Researcher: The target is a DUF4286 domain-containing protein from Xanthomonadales.

Target sequence: MEAIYEVSLEIDLALRDEYRPWLEEHVRQMLALPGFLGAEIHELSEPPPPPGRWRYCVPYRLRDRAALDAYLSEHAARMRADGVARFGDRFSASRRILQLVARY

Starting nanobody, numbered sequentially: EVQLVESGGGLVQPGGSLRLSCAASGFTISDLIMAWFRQAPGKEREFVAESERGRKIAYGASVVGRFTMSRDDSKNTVYLQMNSLRAEDTAVYYCAAYNIYGPFSGRNYWGQGTLVTVSS

Predicted complex (target, then binder):
Amino acid sequence: MEAIYEVSLEIDLALRDEYRPWLEEHVRQMLALPGFLGAEIHELSEPPPPPGRWRYCVPYRLRDRAALDAYLSEHAARMRADGVARFGDRFSASRRILQLVARY
Amino acid sequence: EVQLVESGGGLVQPGGSLRLSCAASGFTISDLIMAWFRQAPGKEREFVAESERGRKIAYGASVVGRFTMSRDDSKNTVYLQMNSLRAEDTAVYYCAAYNIYGPFSGRNYWGQGTLVTVSS
């Protein structure tokens, strides 16, 4: 069963022009890892981001939960570190893991 | 109030060892990712190590095999044992904490840093 690794991001609005190209390249690097099937970058529309902030959501599709667990154990620390090292306290992220139970 | 306080930095000769501590207050580290980063003068911040409960500790390529991170949840503290130190390890070392699941909790937490100087 496919799994979704959903990454929600909030950044200082002043960083938007620098952050977006970095995020696009970061997503491409993630997709090169084993088990990743695809991803999308979404901008938050509703509710609107807080004043002075900007929000993205990046749902990554994984082949199955085992592939996601392998990513989390083998690669996630390094991939998280790229953003944390570069942007520090000027961004934050939160993640959810979703499992497919039905499709219509 | 959330605080991370690093300690244990200092001057050490090449080939020497040093142990850093990071004590957390205002929250419990057991459910958080704890990490060490470093920043040398004129350089970007560099990943050193990360501990997530229940997973193997991850290390940066430049320190793997020389540095060992550990955590003591009962003391709400993480450690970085640094062995075989080199001049290139000279940096301010930062402790960081972040929660990675659930709704936005706001922010990554950072300590103020502790300076490590490796010099003869």

Modeller: All structures and binding outcomes here are predictions, with no measurements behind them.

Researcher: The starting nanobody is our template. With E50F and N108Q, does it bind less well?

Modeller: Yes, far less well by prediction, and no reliable pose emerges. In the template, Glu50 in CDR2 lies against target Ala77 and forms a salt bridge with target Arg80, which phenylalanine cannot do. Asn108 in CDR3 only grazes the target. The lost charge is a plausible cause, but this trial cannot separate the swaps.

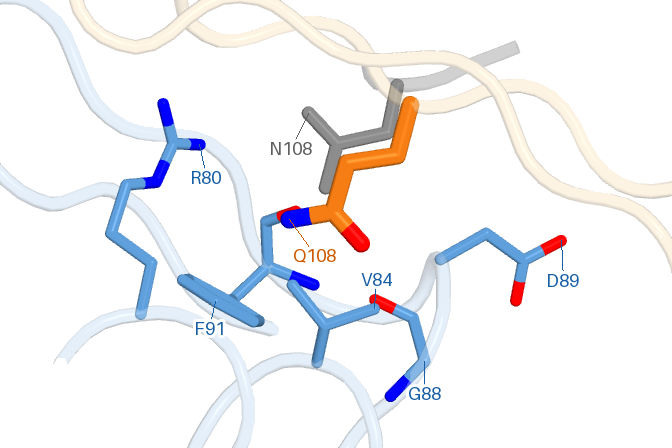
N108Q near target Val84, Gly88 and Phe91, with the old side chain gray, the new one orange and target residues blue. Each close-up shows one of several predicted models, with close polar atoms joined by dashes; only those that persist from model to model count as bonds in the text.

Researcher: True or false: with I33D and E50Y, the binder no longer binds as well as the template.

Modeller: True, predicted binding falls sharply, with no dependable pose. Ile33 in CDR1 rests against target Arg80. Aspartate puts a negative charge in its place, but that evidently cannot rescue a variant lacking both the hydrophobic contact and the Glu50 salt bridge.

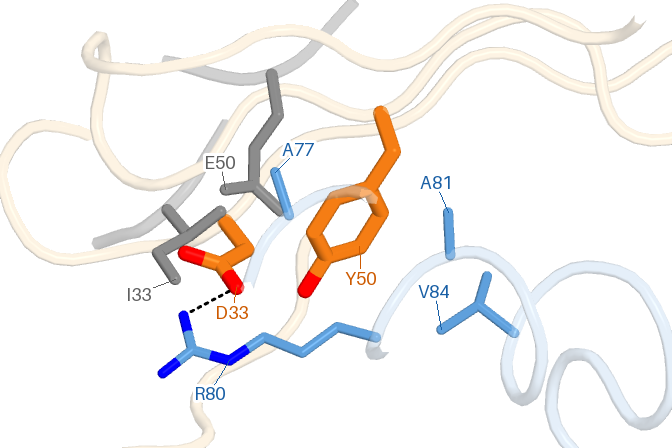
E50Y and I33D with target Ala77, Arg80, Ala81 and Val84.

Researcher: Rate F104Y: helps, hurts or neutral?

Modeller: Neutral, as modelled. Phe104 in CDR3 lies across target strand residues Ser8, Leu9, Glu10, Arg55 and Ala93. Tyrosine keeps only Ser8 and Arg55, which suggests the other contacts are dispensable.

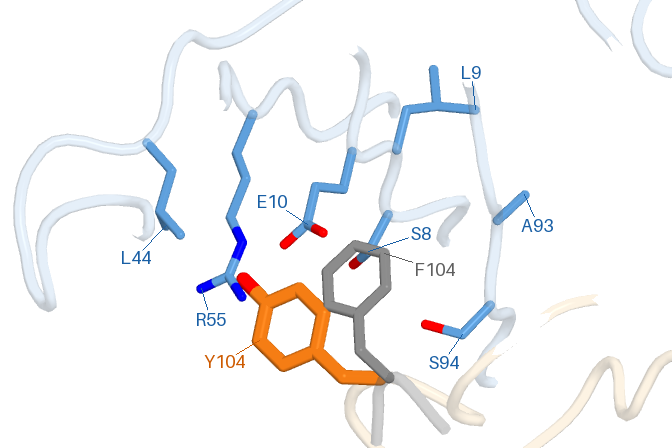
F104Y with target Ser8, Leu9, Glu10, Arg55 and Ala93.

Researcher: How would you characterise the impact of I100A with N108P on the bound state?

Modeller: Its predicted stability is essentially unaltered. Alanine gives up Ile100's side-chain contacts with target Arg80 and Arg95 but keeps the backbone hydrogen bond to Arg95. Pro108 settles against target Gly88, binder Arg107 reaches target Arg90, and binder Gly106 loses its hydrogen bond to target Ser92. Gains and losses may cancel.

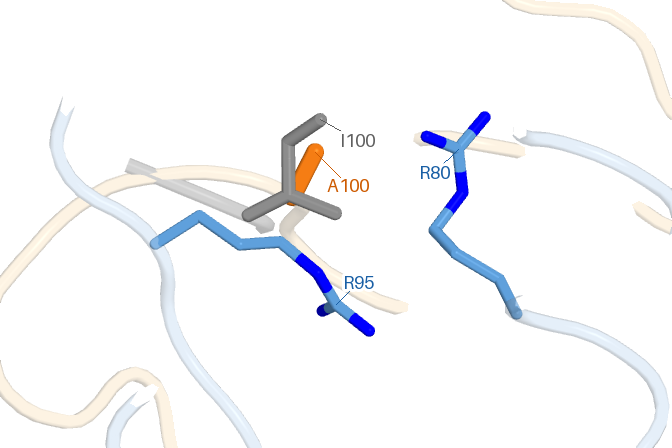
I100A with target Arg80 and Arg95.

Researcher: What verdict would you give E50G with R55K?

Modeller: Very unfavourable; predicted binding drops steeply and the pose is uncertain. Glycine removes the salt bridge to target Arg80. Lysine keeps the charge of binder Arg55, which leans on target Leu72, but changes its shape. Either swap could contribute, though losing Glu50 is a recurring suspect.

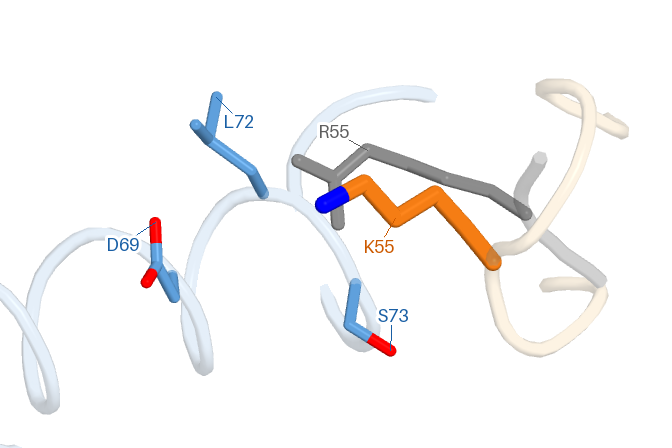
R55K with target Asp69, Leu72 and Ser73.

Researcher: Is the variant with only R55G a stronger binder than the template?

Modeller: No, it is predicted to be weaker. Glycine makes no lasting contact with the target. Arginine's long side chain presumably earns its place by covering target Leu72, and glycine may also loosen CDR2.

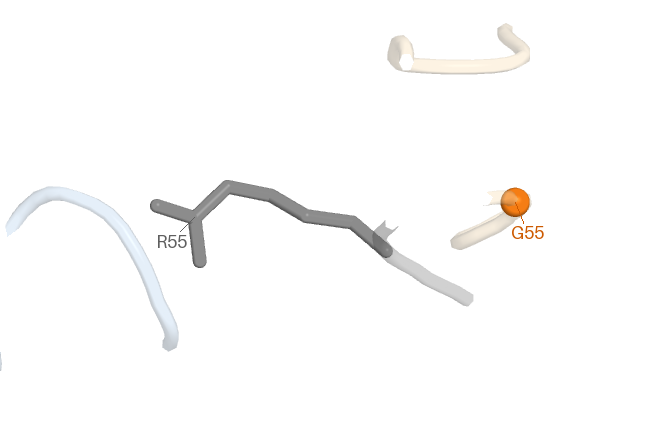
R55G, with the old binder laid onto the new pose and no target residue close enough to draw.

Researcher: Does the N108I variant bind less well?

Modeller: No, about as well in the prediction. Where asparagine only brushes target Val84, Gly88 and Phe91, isoleucine sits firmly against Val84 and Gly88. However, binder Gly102 loses its backbone hydrogen bond to target Arg95, and Gly106 its bond to target Ser92, perhaps offsetting the hydrophobic gain.

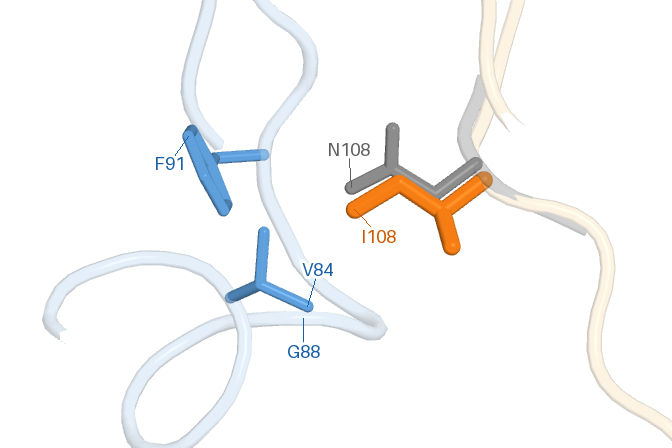
N108I with target Val84, Gly88 and Phe91.

Researcher: True or false: with E52I and A58P, the binder no longer matches the template.

Modeller: True; expected binding is much weaker, with no convincing pose. Glu52 also forms a salt bridge with target Arg80, and isoleucine removes it. Ala58 hardly meets target Ala77, but proline there could distort the binder's backbone. Neither swap can be singled out.

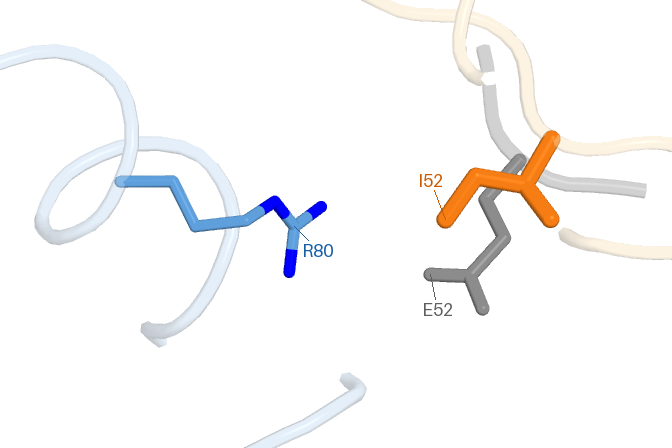
E52I with target Arg80.

Researcher: Rate F104K with G106P.

Modeller: Neutral, by prediction. Lys104 abandons the ring's contacts with the target strands and makes a backbone hydrogen bond to target Ser94. Pro106 retains glycine's bond to target Ser92. An aromatic ring at 104 seems optional, at least alongside this proline.

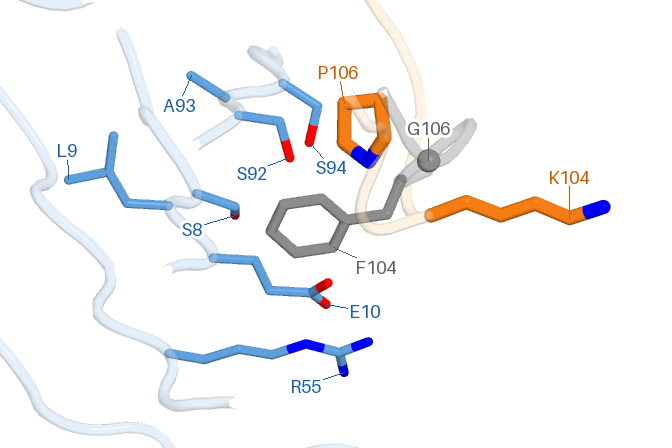
F104K and G106P with target Ser8, Glu10, Arg55, Ser92 and Ser94.

Researcher: How do Y98R and N99L together affect the bound state?

Modeller: It is predicted to be strongly destabilised, leaving no trustworthy pose. Tyr98 in CDR3 covers target Val84, while Asn99 only skims target Ala93. Arginine would bring positive charge to a hydrophobic spot near target Arg80, a likely mismatch, although the leucine may contribute too.

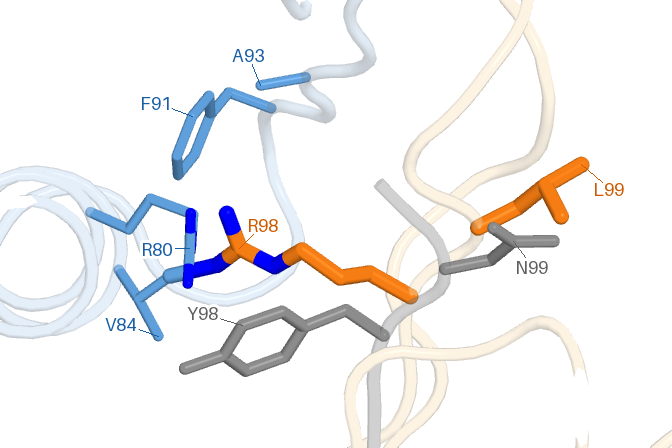
Y98R and N99L with target Arg80, Val84, Phe91 and Ala93.

Researcher: What is your verdict on R55P with R107W?

Modeller: Very unfavourable; computed binding plunges and the pose is unresolved. Proline removes the side chain that reaches target Leu72 and constrains CDR2. Binder Arg107 has only a marginal contact with target Ser92, so its contacts say little about what tryptophan adds to the damage.

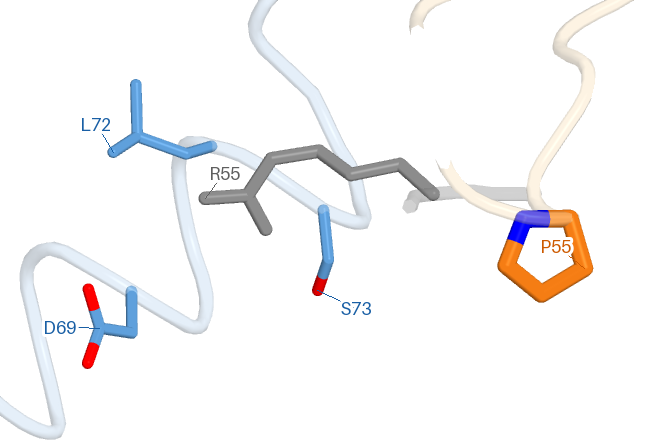
R55P, laid onto the earlier design's pose, with target Asp69, Leu72 and Ser73.

Researcher: Does I100M with F104Y make a stronger binder?

Modeller: No, an equivalent one in the model. Methionine preserves isoleucine's contacts with target Arg80 and Arg95. Tyr104 now touches target Ser8, Leu9, Leu44 and Arg55, hydrogen-bonds to the backbone of target Tyr56, and uses its own backbone to bond with target Ser94. These new bonds bring no evident benefit.

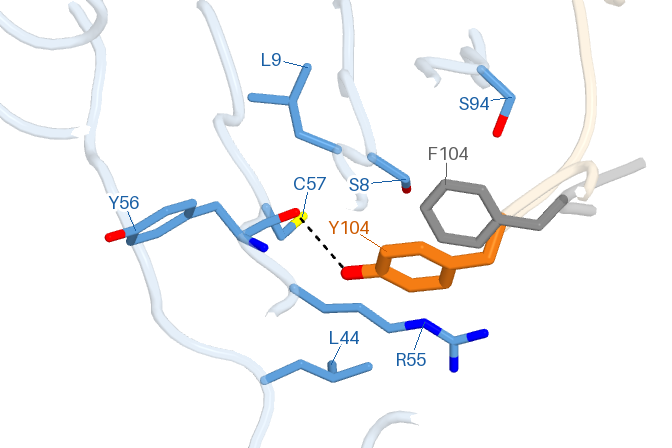
F104Y with target Ser8, Leu9, Leu44, Arg55, Tyr56 and Ser94.

Researcher: Does the variant with G102K and F104Y bind less well than the template?

Modeller: No, it is predicted to bind far better, and it becomes the template. Tyr104 again touches target Ser8, Leu9, Leu44 and Arg55 and bonds to the Tyr56 backbone. Since F104Y alone is neutral, the gain points to Lys102, perhaps in combination with the tyrosine.

The contacts do not explain it. Lys102 keeps glycine's backbone bond to target Ser94 but loses the one to Arg95. Binder Tyr101 leaves target Ile97, and binder Arg55 comes near the like-charged target Arg95. Possibly, replacing a flexible glycine steadies CDR3.

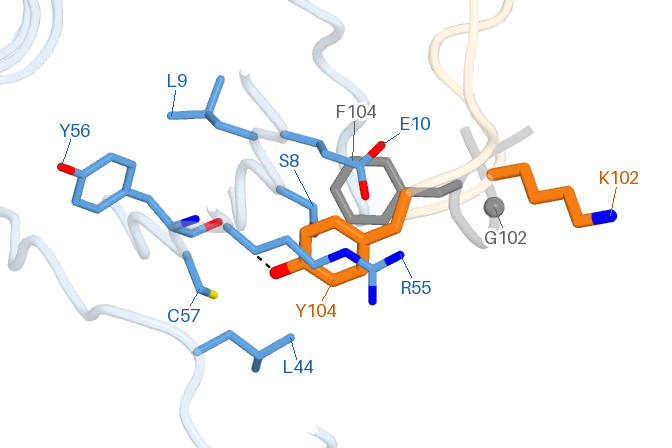
F104Y and G102K with target Ser8, Leu9, Leu44, Arg55 and Tyr56.

Researcher: True or false: adding Y98W and I100V leaves the binder short of this new template.

Modeller: True, it is expected to bind less well. Tyr98 here touches target Arg80 and Val84, whereas tryptophan keeps only Arg80. Val100 holds the backbone bond to target Arg95 but loses isoleucine's contact with Arg80. Framework residues Phe37 and Arg45 also leave target Ala85, so the pair seems to loosen the fit along the target's helix.

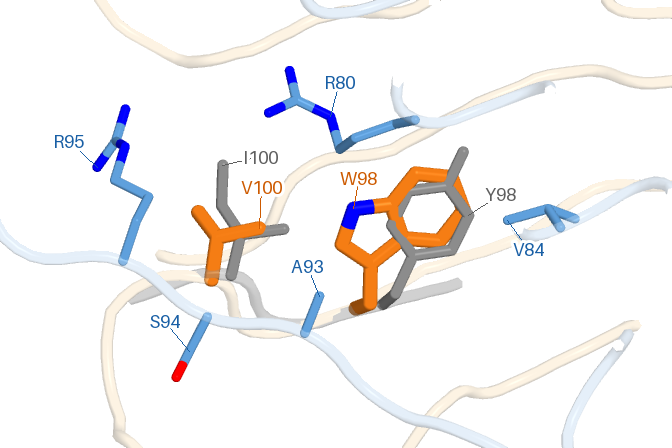
I100V and Y98W with target Arg80, Val84 and Arg95.

Researcher: How would you rate I100E?

Modeller: It hurts predicted binding. Glutamate keeps the backbone bond and adds salt bridges to target Arg80 and Arg95, so the contacts alone would suggest otherwise. Stripping water from a carboxylate may cost more than those bridges repay, especially with binder Glu50 and Glu52 already serving Arg80.

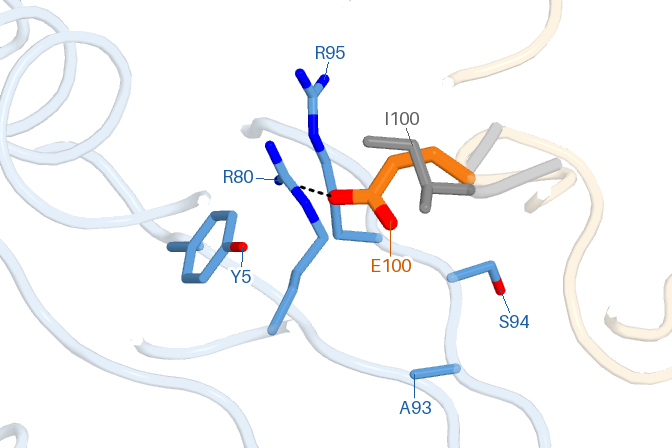
I100E with target Tyr5, Arg80 and Arg95.

Researcher: What do E50W and E52Y do to the bound state?

Modeller: They greatly destabilise it in the prediction, and no credible pose remains. Both glutamates that pair with target Arg80 give way to bulky, uncharged rings. Aromatic rings can stack against arginine, but here they apparently cannot replace the charge pairing.

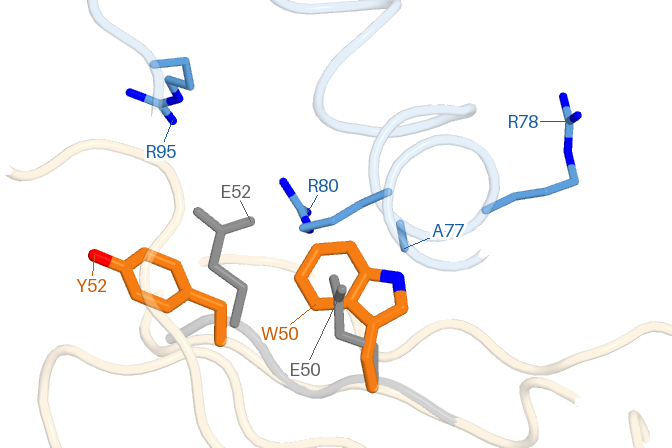
E50W and E52Y, laid onto the earlier design's pose, with target Ala77, Arg78, Arg80 and Arg95.

Researcher: What verdict would you give N108P on its own?

Modeller: Favourable; predicted binding goes up, and this becomes the template. Proline trades Asn108's hydrogen bonds to the backbone of target Gly88 and Phe91 for a snug contact with Phe91. Binder Gly106 loses its bond to target Ser92, but binder Arg107 gains a salt bridge with target Glu10 and a bond to the Asp89 backbone. Binder Arg45 also bonds to the backbone of target Ala85.

Proline may fix the loop in a shape that presents Arg107 well. Its earlier neutral showing comes with I100A and a different template, either of which could mask a benefit.

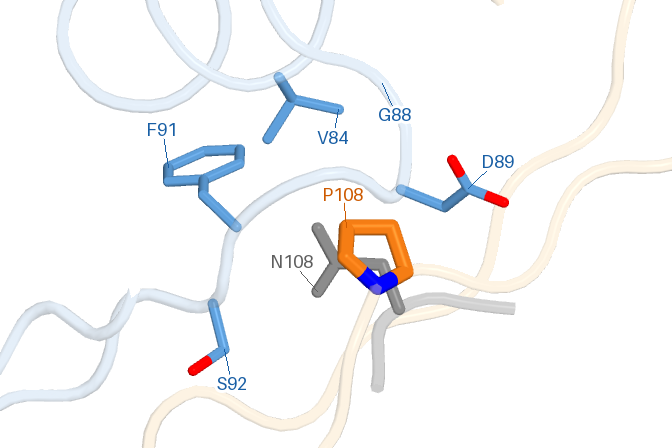
N108P with target Gly88, Asp89, Phe91 and Ser92.

Researcher: Is the I100Y variant stronger than this template?

Modeller: No, far weaker by prediction. Tyrosine keeps the Arg80 contact and the backbone bond to Arg95, and also presses against target Ala93, Ser94 and Arg95. Meanwhile binder Arg45 loses its bond to target Ala85. The ring may be too large for this space, shifting the binder despite touching more of the target.

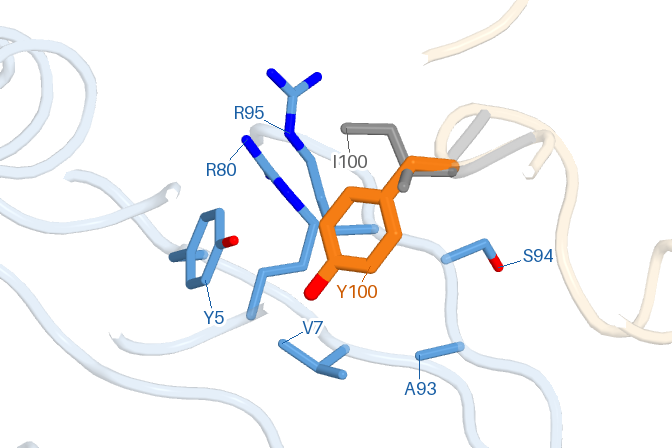
I100Y with target Arg80, Ala93, Ser94 and Arg95.

Researcher: Which design is best overall?

Modeller: The one carrying G102K, F104Y and N108P, predicted to bind far better than the start and with a confidently modelled interface.

Final sequence: EVQLVESGGGLVQPGGSLRLSCAASGFTISDLIMAWFRQAPGKEREFVAESERGRKIAYGASVVGRFTMSRDDSKNTVYLQMNSLRAEDTAVYYCAAYNIYKPYSGRPYWGQGTLVTVSS

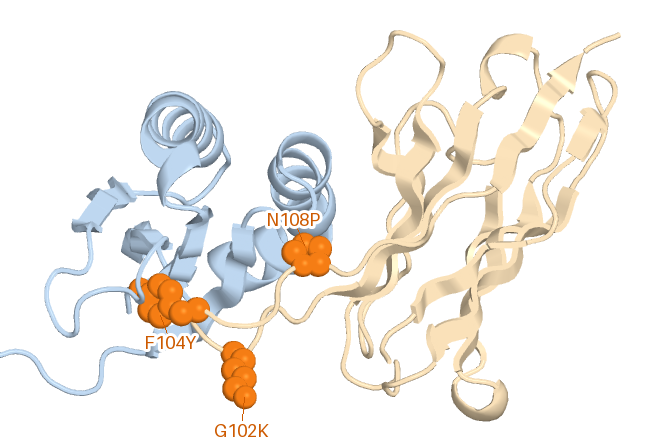
The whole final complex, with the target pale blue, the binder pale orange and side chains that differ from the start as orange spheres.

Researcher: What does this target want from a binder?

Modeller: The predictions favour acidic Glu50 and Glu52 facing target Arg80, with Glu52 also reaching Arg95. Every variant lacking either fares far worse, though always with another swap present. Binder Ile33 and Tyr98 flank Arg80, framework Phe37, Arg45, Phe47 and Trp110 cover the target helix around Ala81, Val84 and Ala85, and binder Arg55 supplies a long side chain for target Leu72.

In CDR3, they favour a modest nonpolar residue such as isoleucine at 100, with its backbone bonded to target Arg95, and lysine at 102 alongside tyrosine at 104, a fairly tolerant position. Proline at 108 suits target Phe91 and accompanies Arg107 pairing with target Glu10 and Asp12.

They argue against removing the CDR2 glutamates, trimming binder Arg55, or putting an acid or a large ring at 100, where extra contacts come with weaker predicted binding.